# Reviewing a minibinder against a DUF1934 protein

A histidine on a loop marks one edge of the site on this target, a DUF1934 domain-containing protein from Candidatus Epulonipiscium sp. Beside it, β-strands present a largely hydrophobic surface to a three-helix binder of 64 residues. All structures and binding changes here are computational predictions, not experimental observations.

Target sequence: MKKNVLITVTGIQDGLDPSEDIEMVIPGYYYQKQNKFYIIYKESELTGMKDTTTTIKVERDKVSILRFGKNNSSMIFERGKKHTSHYHTVHGEFMISMLTKDMKVNLDQEGGQVYVKYALEVDHMAIGSHSFHVSIRSLTEDYKPFSLTEEDPIEYPMH

Starting binder: MSRRERLRRAAIRTLNRLAFLIIEEGHPPDEEIRRHVERIREFFERMGGQDPDLRRFLRRIRRR

Modelled complex:
């Protein structure tokens, strides 16, 4: 059963001025399927990503940020592992690698929190370290942010 | 720290910011991607084009 939730996403670039940190507060949906949690929201039109749906899939040791729309992407964070995504743009392809340094998952059927810290490489260049935190709180029954299908938007094969 | 080293760090911070936007906010508009890449290229050129890693990255961004 999907729940209407308020999703707070905070992003931090390590070693930078906190004024450059990002906080987004977005209405969306949250549900559990088997032993996995799904956080679903629509990207803001202000970022130029209208009609893009983001799904954050959370497992015990793995967090995946899946974006489906005009431009699809899959950013995978797995505890103690490096994952690489080939990110395509009109200007070329970025090879983005994420080595997960720390991950804390505290979710139940009502919501909770997820934290990820990772080291970042682009085209084999070590360029920095980032973290993000996702907080999920229930909304009132009379709020419905948008319509969804009953299935996950997209999960592409990795191999 | 030399001027070349400062320019390289500026290029890396610019690339770091672009990657942060891609990963944590979602796909930036094509114009924003272009502006970041152009800024990285400007730093690279001011370094005299003498960074193999940035050269390789900038070549991958161009179309075939």
């Amino acid at each position: 059963m999907k729940k209407n939730v308020l999703i707070t996403v905070t992003g931090i670039q390590d070693g930078l001025d906190p004024s450059e940190d990002i906080e987004m507060v977005i209405p969306g949906y949250y549900y559990q399927k088997q032993n996995k949690f799904y956080i679903i929201y629509k990207e803001s039109e202000l970022t130029g990503m209208k009609d893009t749906t983001t799904t954050i899939k959370v497992e015990r040791d793995k967090v995946s940020i899946l974006r489906f729309g005009k431009n699809n992407s899959s950013m995978i964070f797995e505890r103690g592992k490096k994952h690489t995504s080939h990110y395509h743009t009109v200007h070329g392809e970025f090879m983005i690698s994420m080595l997960t340094k720390d991950m804390k998952v505290n979710l139940d059927q009502e919501g909770g929190q997820v934290y990820v810290k990772y080291a970042l490489e682009v085209d084999h260049m070590a360029i920095g370290s980032h973290s993000f935190h996702v907080s999920i709180r229930s909304l009132t029954e009379d709020y419905k942010p948008f319509s969804l299908t009953e299935e996950d938007p997209i999960e592409y094969p990795m191999h | 720290m030399s001027r070349r080293e400062r320019l390289r760090r500026a290029a890396i911070r610019t690339l770091n910011r672009l990657a942060f936007l891609i990963i944590e906010e979602g796909h930036p508009p094509d114009e924003e991607i272009r502006r970041h890449v152009e800024r990285i290229r400007e730093f690279f050129e001011r370094m005299g084009g003498q960074d193999p890693d940035l050269r390789r990255f900038l070549r991958r961004i161009r179309r075939r």

Helix 1 of the binder lies across the strands, helix 2 meets the target's H91 loop, and helix 3 covers the target's V122 and M125. Every swap is in the binder, and each mutant is built on and compared with the best design so far.

## 1. N16→Y/I22→W/D53→L

When these swaps enter the starting design, predicted binding falls sharply. No reliable pose emerges. Originally, N16 hydrogen-bonds to target H130, binder I22 fits against target Y87, F94 and I96, and D53 touches target M125. The two large rings in helix 1 may crowd the interface, but no swap is tested alone.

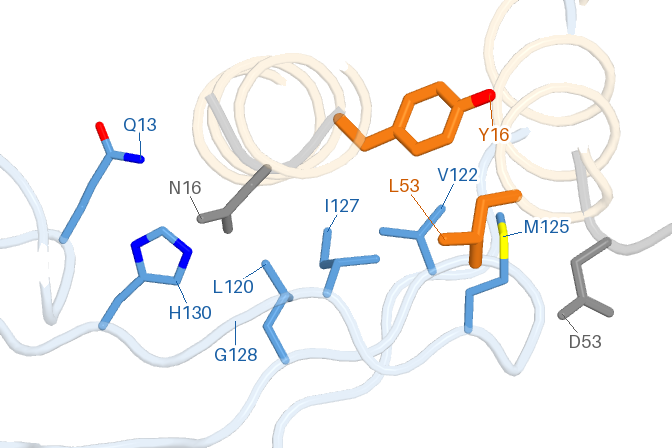
N16→Y and D53→L near target H130, I127 and M125, with old side chains gray, new ones orange and target residues blue. Throughout, dashed lines are the polar contacts of just the one model drawn; a bond that most other predictions lack is treated as absent in the text.

## 2. N16→D/R34→G/I61→M

With these swaps included, the binder is expected to outbind the starting design. In helix 1, D16 keeps the hydrogen bond to target H130 and adds one to Q13, as suits a carboxylate acceptor. In helix 2, G34 trades arginine's packing on target H91 for a backbone hydrogen bond. Near the C-terminus, flexible M61 reaches target G92 as well as H91 and F94. The credit cannot be divided, and all three carry forward in the new best design.

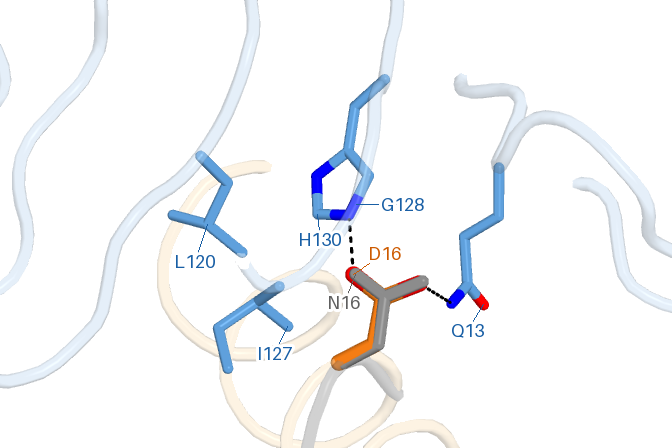
N16→D beside target Q13, I127 and H130.

## 3. D53→E

This mutant is predicted to bind about as tightly as the best design so far. Either acid rests on target M125 from helix 3, so the extra methylene appears to add little. D53 stays.

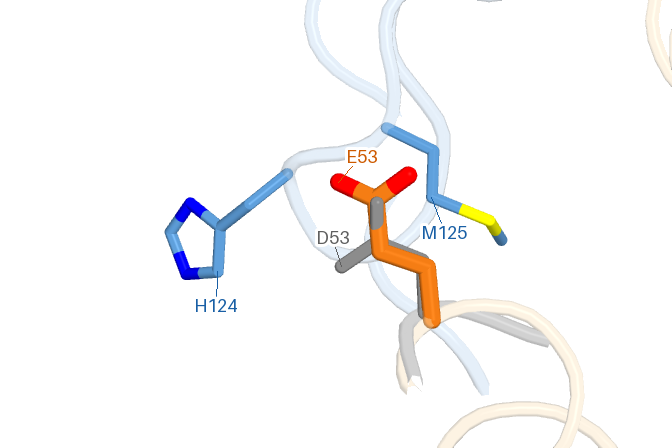
D53→E beside target H124 and M125.

## 4. F20→M

When F20→M is introduced, predicted binding declines. The helix 1 ring spans target G11, I12, Q13, I22 and H130, whereas methionine touches L120 and H130. The pose shifts, and binder R17 loses its hydrogen bonds to target Q13 and E20. Leaving the patch around Q13 uncovered probably costs support, and F20 stays.

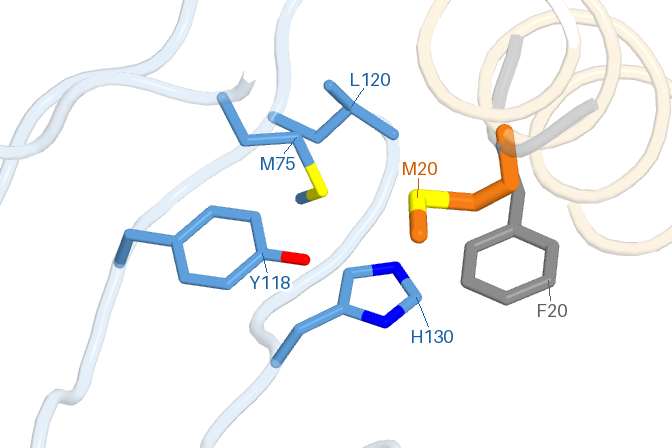
F20→M with target Y118, L120 and H130.

## 5. I33→D

With aspartate here, the binder is expected to fall far behind. I33 packs from helix 2 against target T89 and H91, and the model cannot confidently place the mutant. Putting a short, charged group into a nonpolar contact is the likely problem.

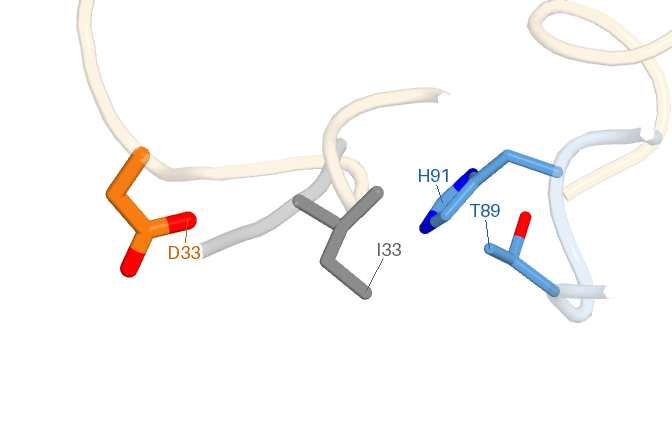
I33→D beside target T89 and H91.

## 6. D16→N/E24→Q/G34→R

This mutant's predicted affinity is about level with the best design so far. The two reversions give up position 16's bond to target Q13 and restore arginine's packing on H91. Late in helix 1, Q24 keeps glutamate's hydrogen bond to target Y118 and adds backbone-mediated bonds with R67 and S131. Either D16 and G34 matter little or Q24 offsets their loss. None of the swaps is kept.

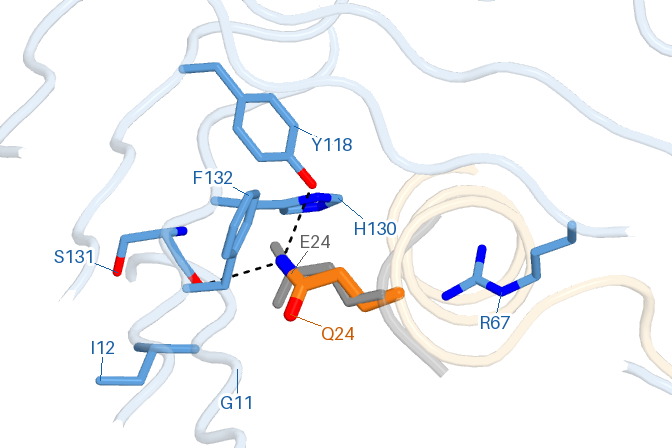
E24→Q among target R67, Y118, S131 and F132.

## 7. R13→E/D30→Q/D53→M

When these swaps are made, modelled binding weakens. Position 13 in helix 1 only grazes the target with either charge, and M53 touches target M125 as aspartate does. In helix 2, neutral Q30 gains contacts with target T89 and V90 but forfeits D30's salt bridge to K70. That loss is a plausible cause, though it is not isolated.

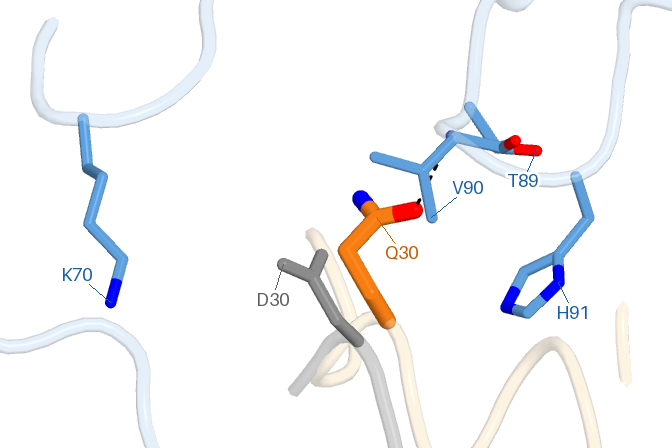
D30→Q near target K70, T89, V90 and H91.

## 8. L15→Q/R17→V/E24→F

With this trio in helix 1, the binder is predicted to do far worse, and its pose is uncertain. Q15 puts a polar group where leucine meets target V122 and I127. V17 cannot reproduce arginine's hydrogen bonds or its salt bridge to target E20. F24 puts a bulky ring where glutamate bonds to target Y118. Any of these could be responsible.

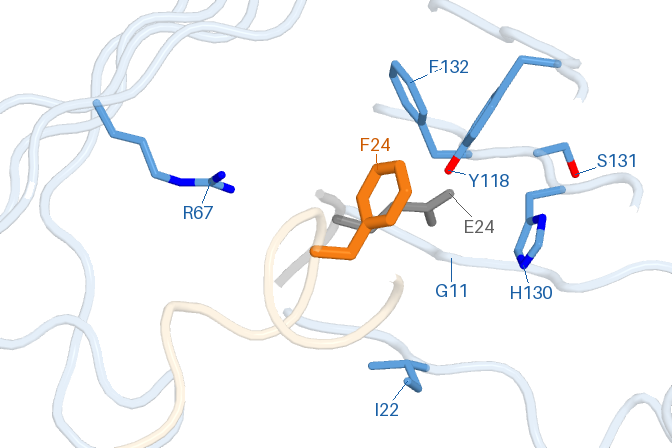
E24→F near target R67, Y118 and F132.

## 9. R64→Y

This mutant is computed to bind much like the best design so far. The terminal arginine only brushes target H91, while tyrosine packs against it. A contact from a presumably mobile chain end may be worth little, and R64 stays.

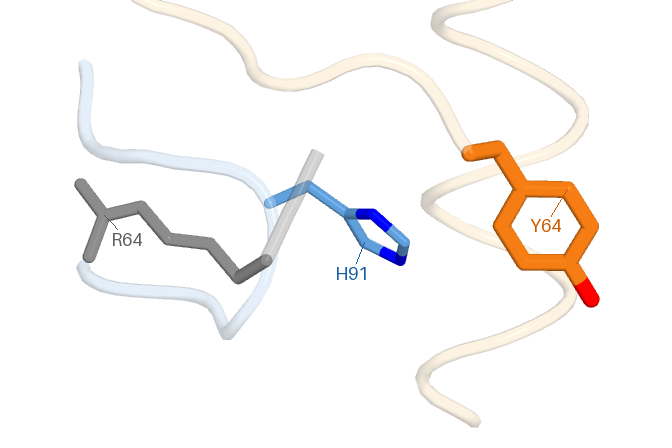
R64→Y beside target H91.

## 10. L15→I/F20→R/E24→A

When these helix 1 swaps are combined, predicted binding holds steady. I15 keeps leucine's hydrophobic partners and adds target M125. R20 covers less than the ring does but hydrogen-bonds to target Q13 and the E20 backbone. A24 drops the bond to target Y118, touches target I22 and bonds through its backbone to R67. Unlike methionine, arginine at 20 still reaches Q13, which may help, although the other swaps could mask a loss. None carries forward.

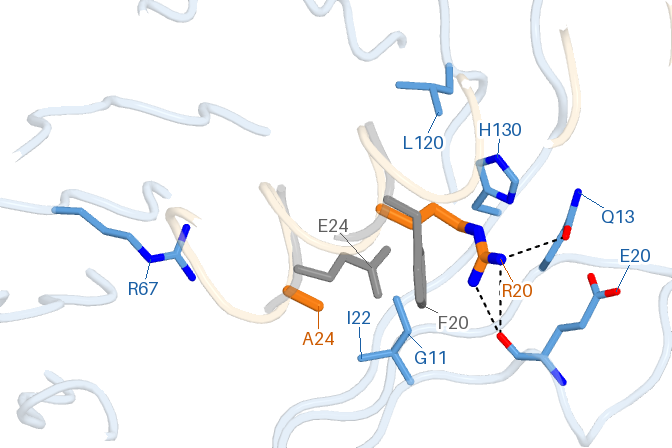
F20→R and E24→A with target Q13, E20, I22 and R67.

## 11. R64→Q

With glutamine at the C-terminus, the binder should track the best design so far in predicted affinity. Arginine's glancing touch on target H91 gives way to no lasting contact, again suggesting a peripheral position. R64 stays.

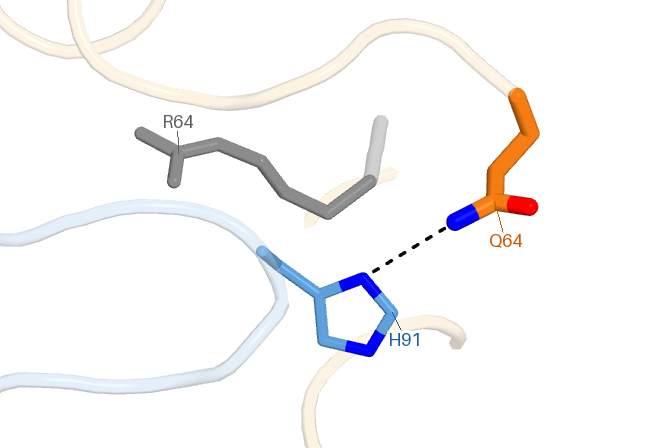
R64→Q near target H91.

## 12. F57→W

This mutant's modelled binding is essentially unchanged. From helix 3, both rings cover target F94, V122 and M125, and tryptophan also reaches D123. Phenylalanine seems to supply enough hydrophobic surface already, and it stays.

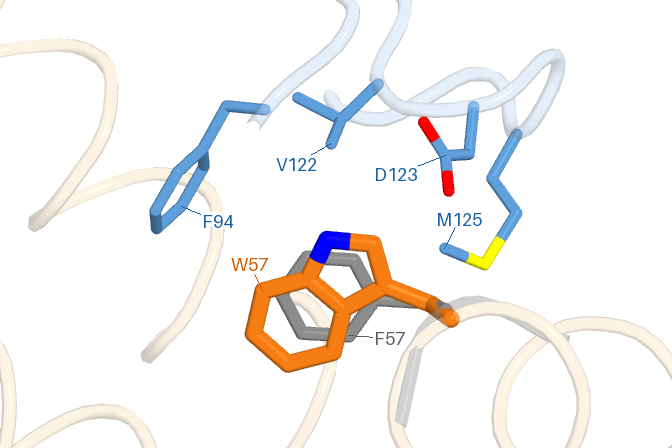
F57→W against target F94, V122, D123 and M125.

## 13. I33→T

When threonine takes this position, predicted binding drops steeply. No dependable pose remains to show what replaces isoleucine's packing on target T89 and H91. Threonine is uncharged and β-branched, so charge alone is unlikely to explain the aspartate result. Both outcomes suggest a need for nonpolar bulk.

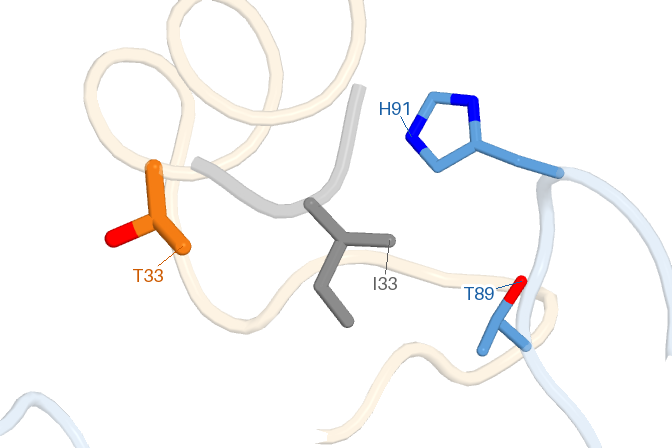
I33→T beside target T89 and H91.

## 14. H27→N

With H27→N included, the binder is expected to keep pace with the best design so far. In the loop after helix 1, histidine packs on target M49, N71 and Y87 and hydrogen-bonds to the last two. Asparagine bonds to Y87, the N71 backbone and T52, perhaps making up for the lost packing. H27 stays.

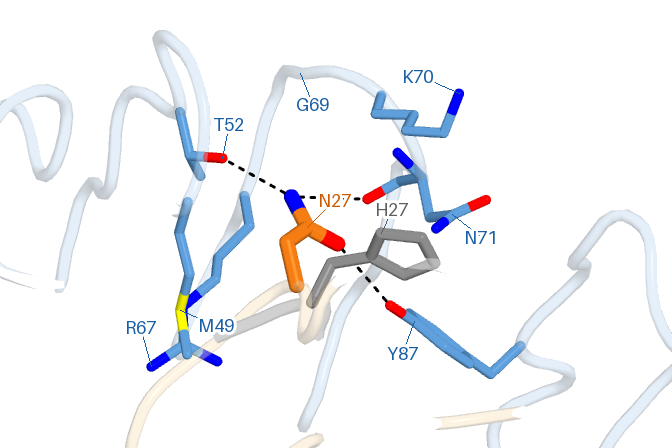
H27→N among target M49, T52, N71 and Y87.

## 15. P29→S

This mutant is predicted to bind about equally well. The loop proline only skims target T47 and G48, and serine makes no persistent contact, so little seems to be at stake. P29 stays.

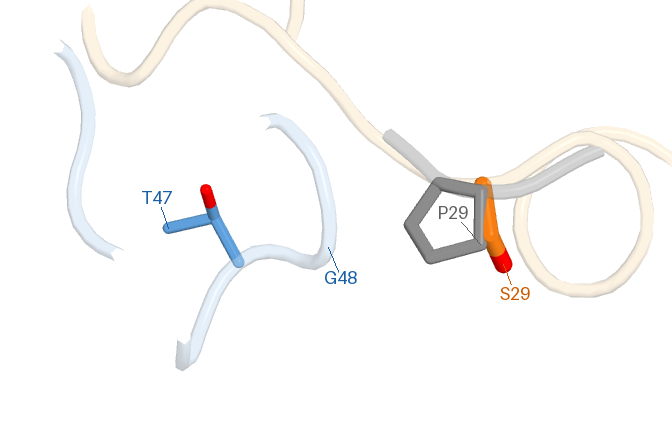
P29→S near target T47 and G48.

## 16. E24→V

When E24→V is introduced, predicted binding improves. Glutamate's hydrogen bond to target Y118 and its packing on F132 disappear. Valine instead settles against target G11 and I22, and its backbone bonds to R67. A compact nonpolar group probably fits this surface without the cost of partly burying a charge. This mutant becomes the best design so far.

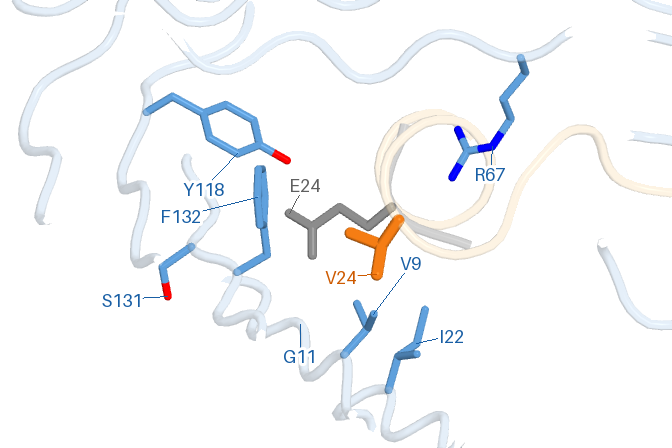
E24→V among target G11, I22, R67 and Y118.

## 17. D53→E/R56→Q/R60→H

With these helix 3 swaps, the binder is expected to roughly match the best design so far. E53 still touches target M125, and Q56 loses arginine's faint contact with D123. H60 exchanges the salt bridge to target D123 for a hydrogen bond between its backbone and that of target E93. The bridge appears replaceable in this combination, but the swaps are not kept.

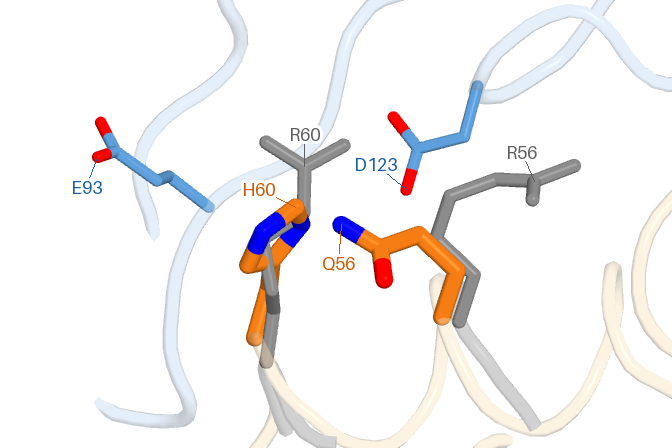
R56→Q and R60→H near target E93 and D123.

## The resulting design

The best design overall is mutant 16, carrying N16→D/E24→V/R34→G/I61→M. It is predicted to bind better than the start, with a confidently modelled interface.

Final binder: MSRRERLRRAAIRTLDRLAFLIIVEGHPPDEEIGRHVERIREFFERMGGQDPDLRRFLRRMRRR

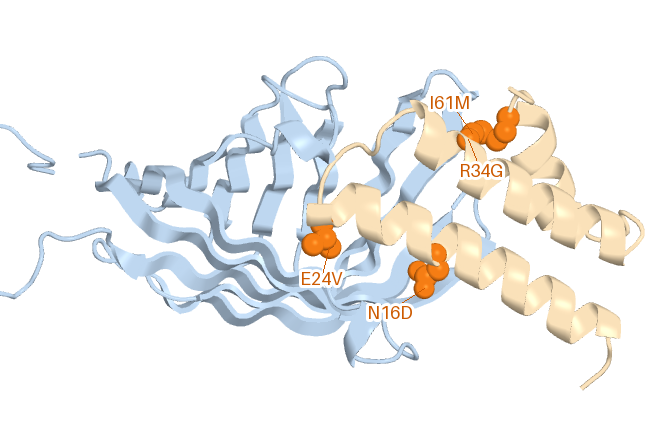
The final complex, with the target pale blue, the binder pale orange and side chains that differ from the start as orange spheres.

## What this target wants

The predictions favor isoleucine's nonpolar bulk at binder position 33, against target T89 and H91. On helix 1, they favor F20 reaching target Q13 and compact V24 against target G11 and I22. Binder L15, I22, I23 and F57 supply further hydrophobic packing, while the backbones of 22 to 24 engage target R67. Hydrogen bonding suits position 27, where histidine and asparagine both serve. D16, G34 and M61 are favored as a set, with their separate contributions unknown.

The predictions argue against small polar residues at 33 and methionine at 20. Large rings at 16, 22 or 24, a polar residue at 15, and loss of the charges at 17 or 30 are suspect, though only from combined swaps. The changes tried at 29, 57 and 64, and glutamate at 53, make little predicted difference.